The target is a polyketide cyclase/dehydrase/lipid transport protein from Actinomycetes.

Target sequence: MVGAEALSSTRVDIDTSGHDTLPHMPTTSVHVAEHIARPAVEVYQYVSDPANLAHWASGLGNGVEQVDGEWQLDTPGGRATVEFAPQNPHGVLDHRITLPEGVVIEVPMRVLEHGPDDAEVVFTVRPLAGMSDEDLAQDVAVVTEDLQRLKAVLEGQPVS

Starting minibinder: SREEERERRRERRRELRIMRRFLRQAIIVYRKRAENGVGGAQETLERLQAILAEVLAELAALP

The predicted pose of the binder on its target:
């Protein structure tokens, strides 16, 4: 489990359980995967550029704009910034959306090589404290649709 | 046209579903902060819950 290391800040660490004496429930996170018929480096370069976010997750209004070196977008919680993990050779596409008052939403995402001309993108949807199974399923459906749009964009198919 | 209106409805549904996702996450964080007595967190929580209620009502009204 990575990304839950907290300092004395307002960060949220969601731990759904790890060492219960009851039957283990392995479905606490849902990892949504999509195959893209493009080299992993191409997928990485596209997704890691925040300017492209609106092309596949276009429900973020009119997209993400750069203001004074920061990538910003409008959300129901206010004006937010988006930051991707530093450029890396490991396919890490984790990004953070920081809302007003220091609220951070972390989005775990990876791209994996699947041969020289193919990649697999993985987006992890985590259940949060207080989320119902139905809420989780609804979020999984949104992410599934977004990854299908990403596939269509990268493979050159029109988005309708 | 009818086709353009159907496309606008589909796009609006997608927007609402994404907003719902962000709102759920934000509400969880602000609920915790309000429980811990952080100033302003309760007011912010209530505002986000009202927006989520509107989003859910609009989603239910779409065909």
């Amino acid at each position: 489990m990575v990304g839950a290391e907290a300092l004395s800040s307002t960060r949220v660490d969601i731990d759904t359980s790890g060492h219960d004496t009851l039957p283990h429930m392995p479905t606490t996170s849902v990892h949504v995967a999509e195959h893209i018929a493009r080299p992993a480096v191409e997928v990485y370069q596209y997704v890691s550029d925040p300017a492209n976010l609106a092309h596949w997750a276009s429900g973020l209004g009119n997209g993400v704009e750069q203001v004074d070196g920061e990538w910003q977008l409008d959300t129901p919680g206010g004006r937010a910034t988006v930051e991707f993990a530093p450029q890396n050779p490991h396919g890490v596409l984790d990004h953070r959306i920081t809302l007003p008052e220091g609220v951070v939403i972390e989005v775990p995402m990876r791209v994996l090589e699947h041969g020289p001309d193919d990649a697999e993108v993985v987006f992890t949807v985590r259940p949060l404290a207080g989320m119902s199974d139905e809420d989780l399923a609804q979020d999984v459906a949104v992410v599934t649709e977004d990854l299908q749009r990403l596939k269509a964009v990268l493979e050159g198919q029109p988005v309708s | 046209s009818r086709e353009e209106e159907r496309e606008r409805r589909r796009e609006r549904r997608r927007e609402l579903r994404i907003m719902r996702r962000f709102l759920r996450q934000a509400i969880i964080v602000y609920r915790k902060r309000a429980e811990n007595g952080v100033g302003g967190a309760q007011e912010t929580l209530e505002r986000l819950q009202a927006i989520l209620a509107e989003v859910l009502a609009e989603l239910a009204a779409l065909p």

Every structure, and every verdict on whether a substitution strengthens, weakens or preserves binding, is computed rather than measured.

## Step 1: E15D and R24H

Problem: True or false: relative to the starting design, our first template, E15D with R24H is predicted to favor binding.

Solution: False; the pair is predicted to disfavor it. In the binder's first helix, E15 only grazes target G59, but R24 forms salt bridges with target D135 and D139 and hydrogen bonds with Q138 and the D135 backbone. The variant cannot be placed reliably. A shorter, mostly neutral histidine probably cannot sustain that network, though neither substitution is tested alone.

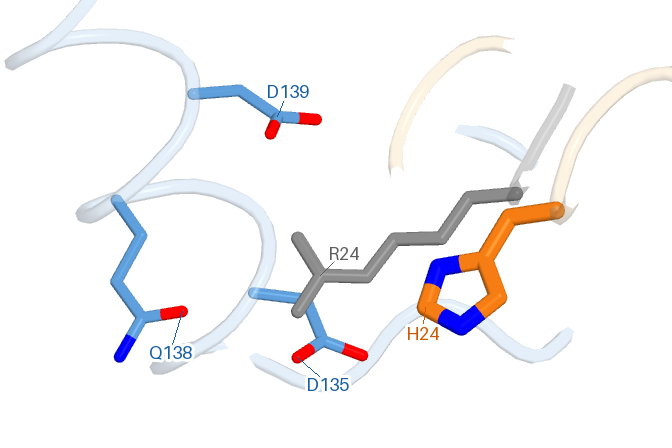
R24H, with the old side chain gray, the new one orange, and target D135, Q138 and D139 blue. The close-ups each come from a single predicted structure, whose polar contacts are dashed; only those that persist from model to model count as bonds in the text.

## Step 2: F22V

Problem: Determine whether the F22V variant retains, exceeds or falls short of the template's predicted binding.

Solution: It falls short. Binder F22 rests against I97 and I105, hydrophobic residues on the target's strands. The variant has no dependable pose, but valine is plausibly too small to fill the ring's place.

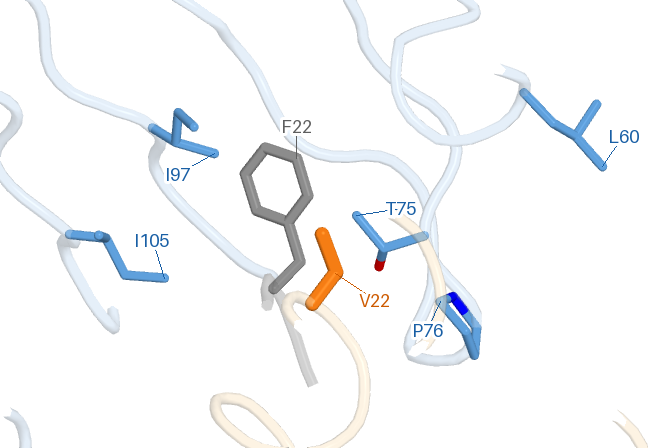
F22V among target L60, T75, P76, I97 and I105.

## Step 3: I18V

Problem: Categorise I18V: affinity-enhancing, affinity-reducing or affinity-neutral.

Solution: Affinity-neutral, as computed, so the template stays. Binder I18 touches target G59 and V142. Valine keeps G59 and trades V142 for S58, while binder R14 loses its hydrogen bond to S58. Isoleucine's extra carbon seems dispensable.

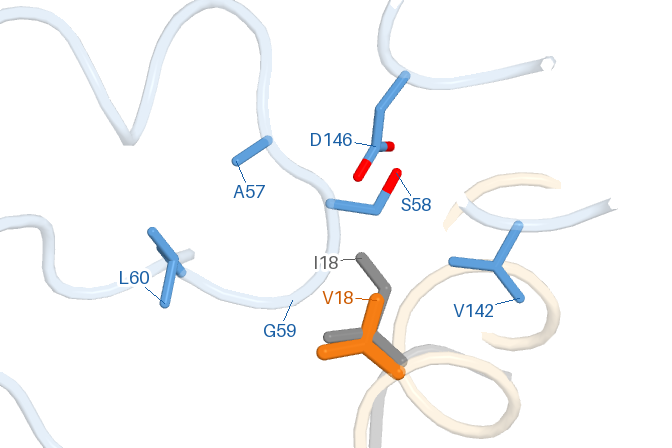
I18V near target S58, G59 and V142.

## Step 4: L23I

Problem: Is this binder improved by L23I?

Solution: It appears not; predicted binding worsens. Binder L23 lies against P76 in a target loop. Isoleucine is similarly hydrophobic but branches nearer the backbone, which may suit the contact or the helix less well. The variant's pose is too uncertain to tell.

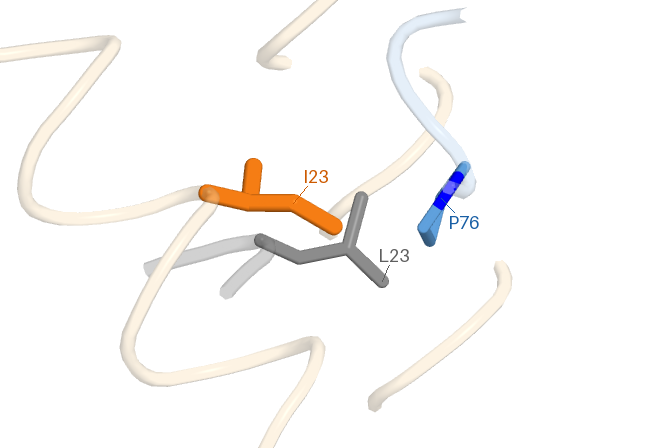
L23I beside target P76.

## Step 5: R20K

Problem: Is R20K harmful or helpful?

Solution: Harmful, by prediction. Binder R20 leans on Q138 in a target helix. Lysine preserves the charge, so arginine's reach or flat guanidinium group may be what matters, although no reliable pose is available to confirm this.

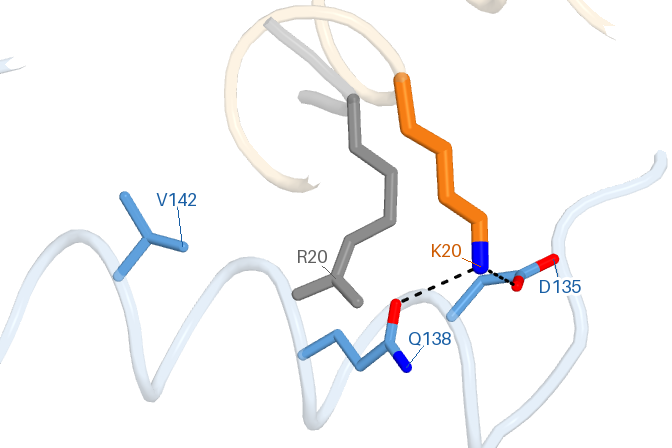
R20K near target D135, Q138 and V142.

## Step 6: M19Q

Problem: True or false: relative to the template, M19Q is expected to favor binding.

Solution: True, and by a large margin; this variant becomes the template. Binder M19 touches target P76, whereas glutamine holds no steady contact at this stage. Elsewhere, binder R21 gains a salt bridge to target D139, and binder Y30 meets target P100. The benefit may be indirect, with removal of methionine letting the helix settle better.

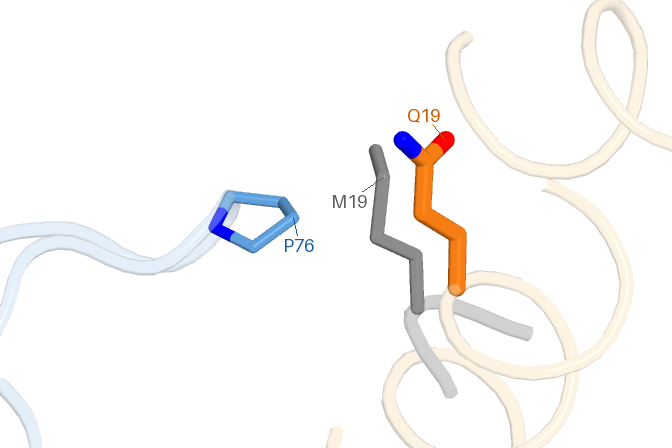
M19Q beside target P76.

## Step 7: A26D

Problem: Determine whether the A26D variant retains, exceeds or falls short of the template's modelled binding.

Solution: It falls far short. Binder A26 just brushes target L99 and I105, and the variant has no trustworthy pose. Aspartate probably forces a charge against these hydrophobic side chains, which cannot replace the water it sheds.

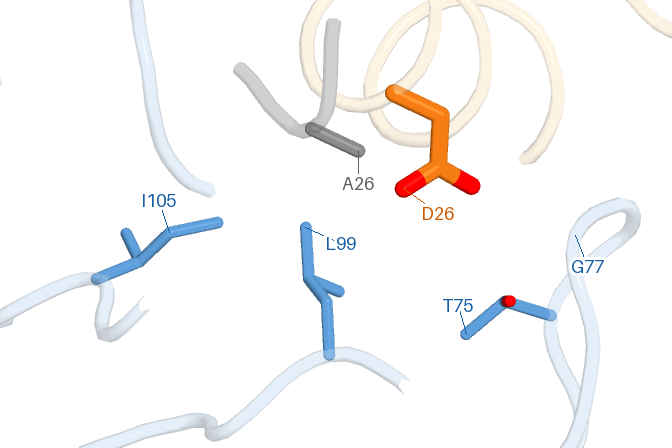
A26D near target T75, G77, L99 and I105.

## Step 8: I28D

Problem: Categorise I28D: affinity-enhancing, affinity-reducing or affinity-neutral.

Solution: Affinity-enhancing, as predicted, and I28D joins the template. Both side chains contact L128 in a target loop. Binder Q25 loses its contact with L128, and binder Y30 with target P100. These changes do not explain the gain.

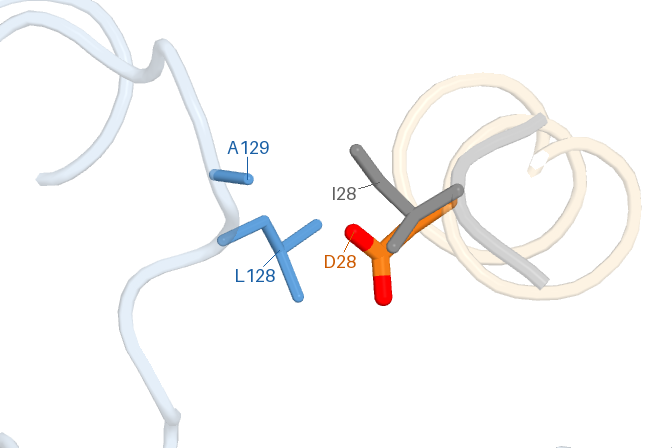
I28D beside target L128 and A129.

## Step 9: R21S

Problem: Is this binder improved by R21S?

Solution: It appears not; computed binding weakens. Binder R21 stretches along D139, V142 and V143 of the target helix and pairs its charge with D139. Serine hardly reaches D139, and binder R14 loses its hydrogen bond to target S58. Both length and charge are likely missed.

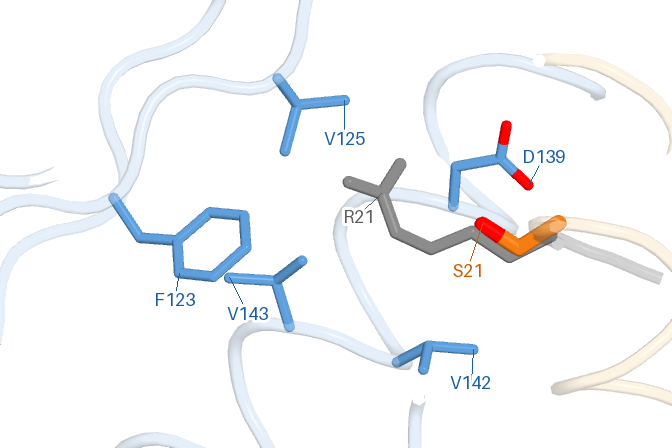
R21S near target F123, D139, V142 and V143.

## Step 10: I18E and R24E

Problem: Is I18E with R24E harmful or helpful?

Solution: Very harmful, the prediction suggests. Binder I18 sits against target G59, and binder R24 bridges target D135 and D139. No credible pose emerges for the variant. Glutamate at 24 would presumably repel both aspartates, but the added charge at 18 may share the blame.

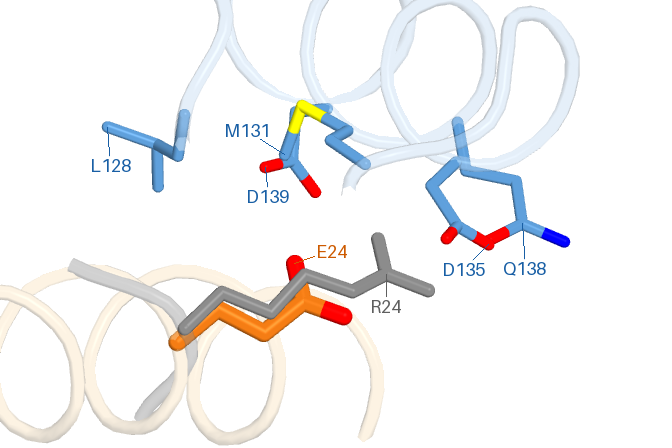
R24E laid onto the earlier design's pose, near target D135, Q138 and D139.

## Step 11: L23D

Problem: True or false: relative to the template, L23D is predicted to favor binding.

Solution: False; it is predicted to disfavor binding strongly. Binder L23 now only skims target P76, and aspartate makes no lasting contact. The pose shifts: binder I18 leaves target G59 and binder R21 leaves target V142 and V143, although binder R33 gains a hydrogen bond to the target's G102 backbone. Even a lightly touching leucine may help seat the helix.

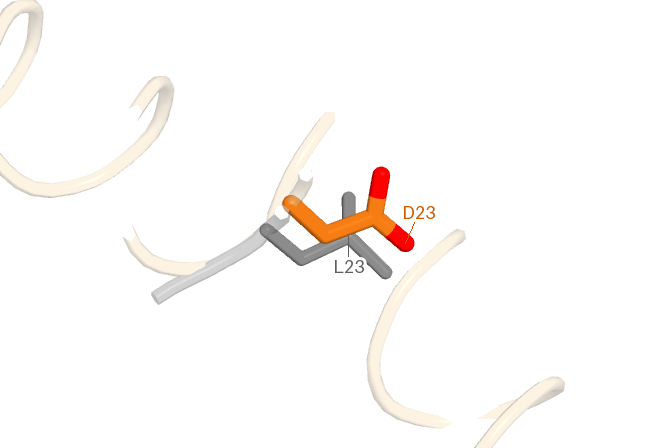
L23D, with the old binder laid onto the new pose and no target residue close enough to draw.

## Step 12: F22L and T44I

Problem: Determine whether F22L with T44I retains, exceeds or falls short of the template's computed binding.

Solution: It falls far short. Binder F22 contacts target T75, P76, L99 and I105, of which leucine keeps only T75 and I105. In the binder's second helix, I44 presses on target E101, which threonine only grazes. Among other changes, binder R21 loses target V142 and binder Y30 loses target L99. Given F22V, the missing ring is the likelier cause, but T44I is not cleared.

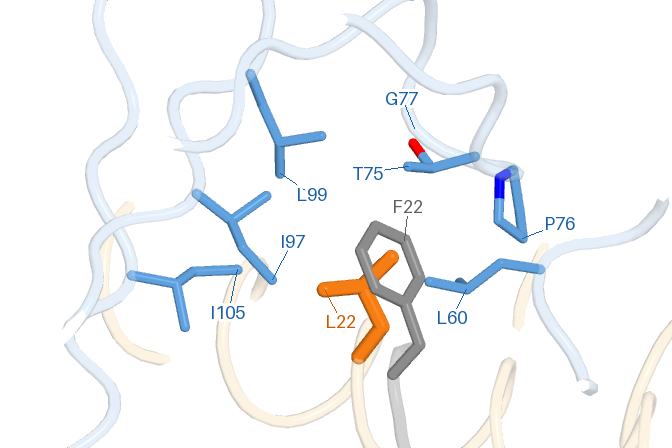
F22L among target T75, P76, L99 and I105.

## Step 13: R20M and Q25L

Problem: Categorise R20M with Q25L: affinity-enhancing, affinity-reducing or affinity-neutral.

Solution: Sharply affinity-reducing, as modelled. Methionine nearly gives up arginine's contact with target Q138, while leucine keeps target I105 and adds L128. Target V142 loses binder R17 and R21 but gains binder I18, and binder R14 gains a salt bridge to target E145. These mixed changes explain little. R20K also points to a need for R20, yet either substitution could contribute.

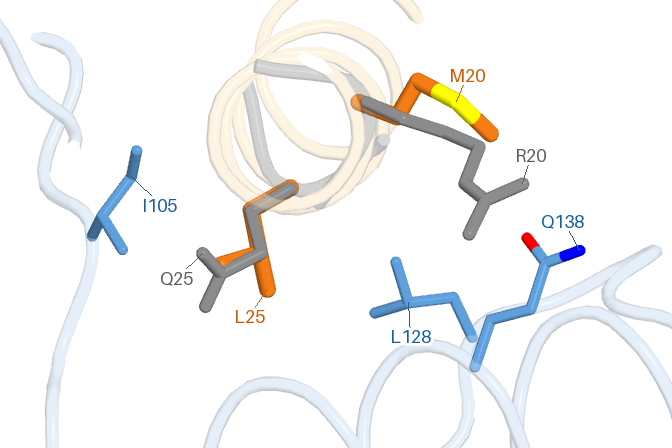
Q25L and R20M with target I105, L128 and Q138.

## Step 14: R21N

Problem: Is this binder improved by R21N?

Solution: It appears not; predicted binding is far worse. Asparagine touches target D139 and hydrogen bonds to its backbone, but lacks arginine's salt bridge and its packing against target V142 and V143. As with serine, a short neutral residue seems a poor replacement.

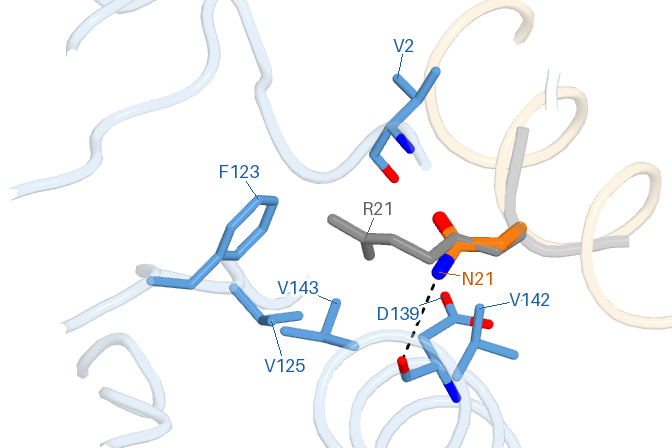
R21N near target F123, D139, V142 and V143.

## Step 15: I18G and Y30A

Problem: Is I18G with Y30A harmful or helpful?

Solution: Helpful, by prediction, and both enter the template. Binder I18 rests on target G59, whereas glycine only skirts S58, G59 and V142. Binder Y30 contacts target L99, E101 and V103 and hydrogen bonds to E101 and the P100 backbone, whereas alanine merely brushes V103.

Elsewhere, binder E11 gains a salt bridge to target R149. Binder R14 now lies against target S58, exchanging its hydrogen bond there for one to the W56 backbone, and binder R17 loses its hold on target V142 and E145. Less bulk may let the helix reseat, but neither substitution can be credited alone.

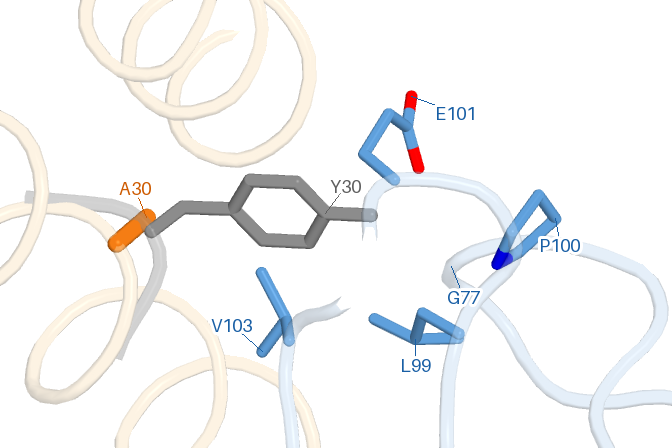
Y30A near target L99, P100, E101 and V103.

## Step 16: Q25K

Problem: True or false: relative to the template, Q25K is expected to favor binding.

Solution: False; predicted binding is about the same, and Q25 stays. Both side chains lie against target I105, probably through their hydrocarbon stems. A new hydrogen bond from binder E15 to the target's G61 backbone brings no evident benefit.

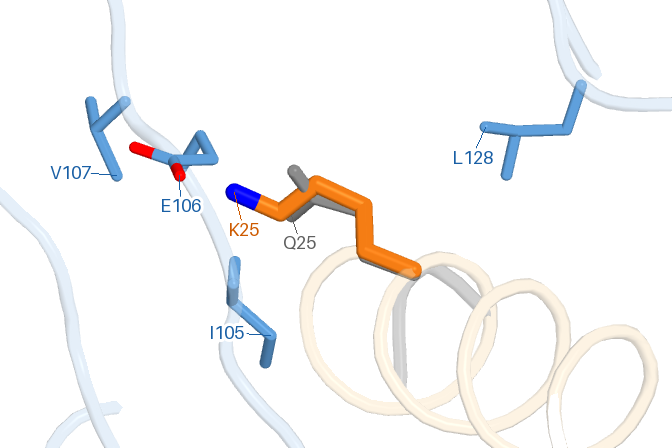
Q25K near target I105, E106, V107 and L128.

## Step 17: E15K and R21K

Problem: Determine whether E15K with R21K retains, exceeds or falls short of the template's predicted binding.

Solution: It retains it, and the template is unchanged. Binder E15 hydrogen bonds to the target's G59 backbone, whereas K15 only grazes target S58. Binder K21 loses target F123 but keeps D139, V142 and V143. Unlike serine or asparagine, a long, positive lysine seems adequate at 21, at least in this pairing.

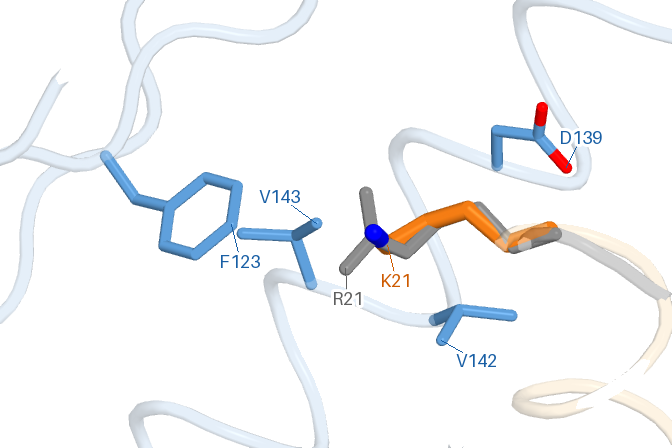
R21K against target F123, D139, V142 and V143.

## Step 18: R14Y

Problem: Categorise R14Y: affinity-enhancing, affinity-reducing or affinity-neutral.

Solution: Affinity-neutral, as computed, so R14 stays. Tyrosine preserves the hydrogen bond to the target's W56 backbone and the packing against S58, E145 and R149. Salt bridges to target E145 and D146 give way to a hydrogen bond with D146, a loss perhaps offset by ending the repulsion from R149.

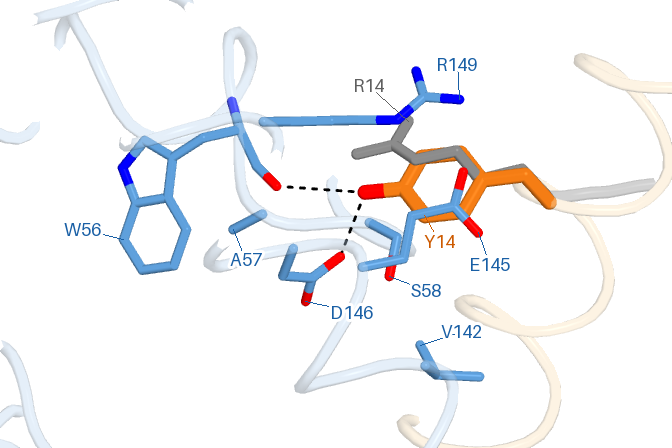
R14Y among target W56, S58, E145, D146 and R149.

## Step 19: R17M

Problem: Is this binder improved by R17M?

Solution: It appears not; predicted binding hardly changes, and the template stands. Binder R17 now only glances off target V142, as does methionine, so little seems to depend on this side chain.

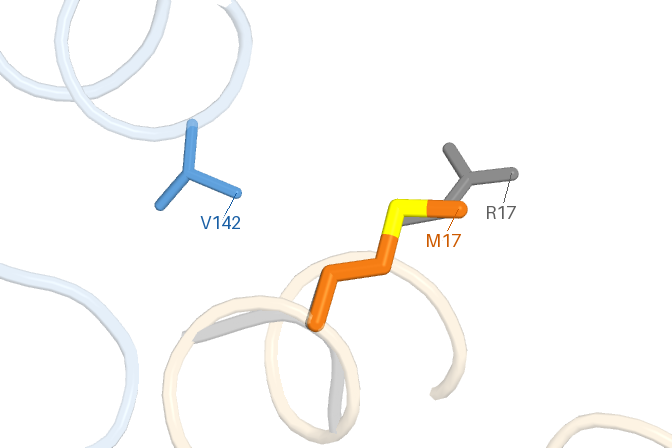
R17M beside target V142.

## What the predictions favor

The best design carries I18G, M19Q, I28D and Y30A, and is predicted to bind far better than the start, with a confidently modelled interface.

Final sequence: SREEERERRRERRRELRGQRRFLRQAIDVARKRAENGVGGAQETLERLQAILAEVLAELAALP

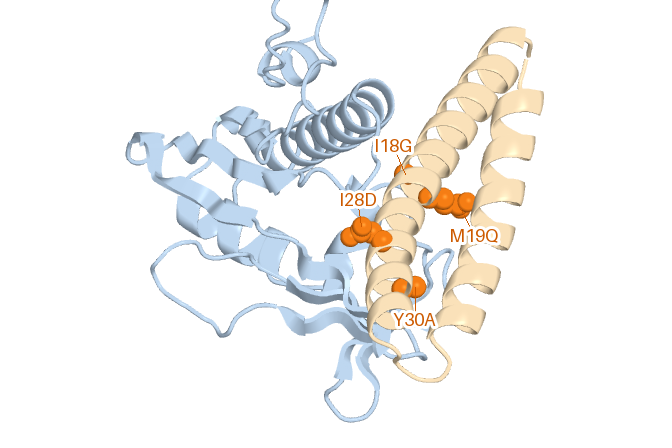
The final complex, with the target pale blue, the binder pale orange and side chains that differ from the start as orange spheres.

The binder's first helix carries most of the interface. The predictions favor phenylalanine at 22, where it meets target L60, T75, P76, I97, L99 and I105, flanked by leucine at 23 and alanine at 26. Facing the target's acidic helix, they favor arginine at 20 against Q138 and a long, positive side chain at 21 across D139, V142 and V143. Arginine at 24 also appears important for bridging target D135 and D139, although it is only ever changed alongside another residue.

Glutamine is preferred to methionine at binder position 19, aspartate to isoleucine at 28, and small residues at 18 and 30 as a pair. Positions 14, 17 and 25 tolerate tyrosine, methionine and lysine respectively. The predictions argue against shrinking 21 or 22, replacing arginine at 20, and placing a negative charge at 23, 26 or probably 24.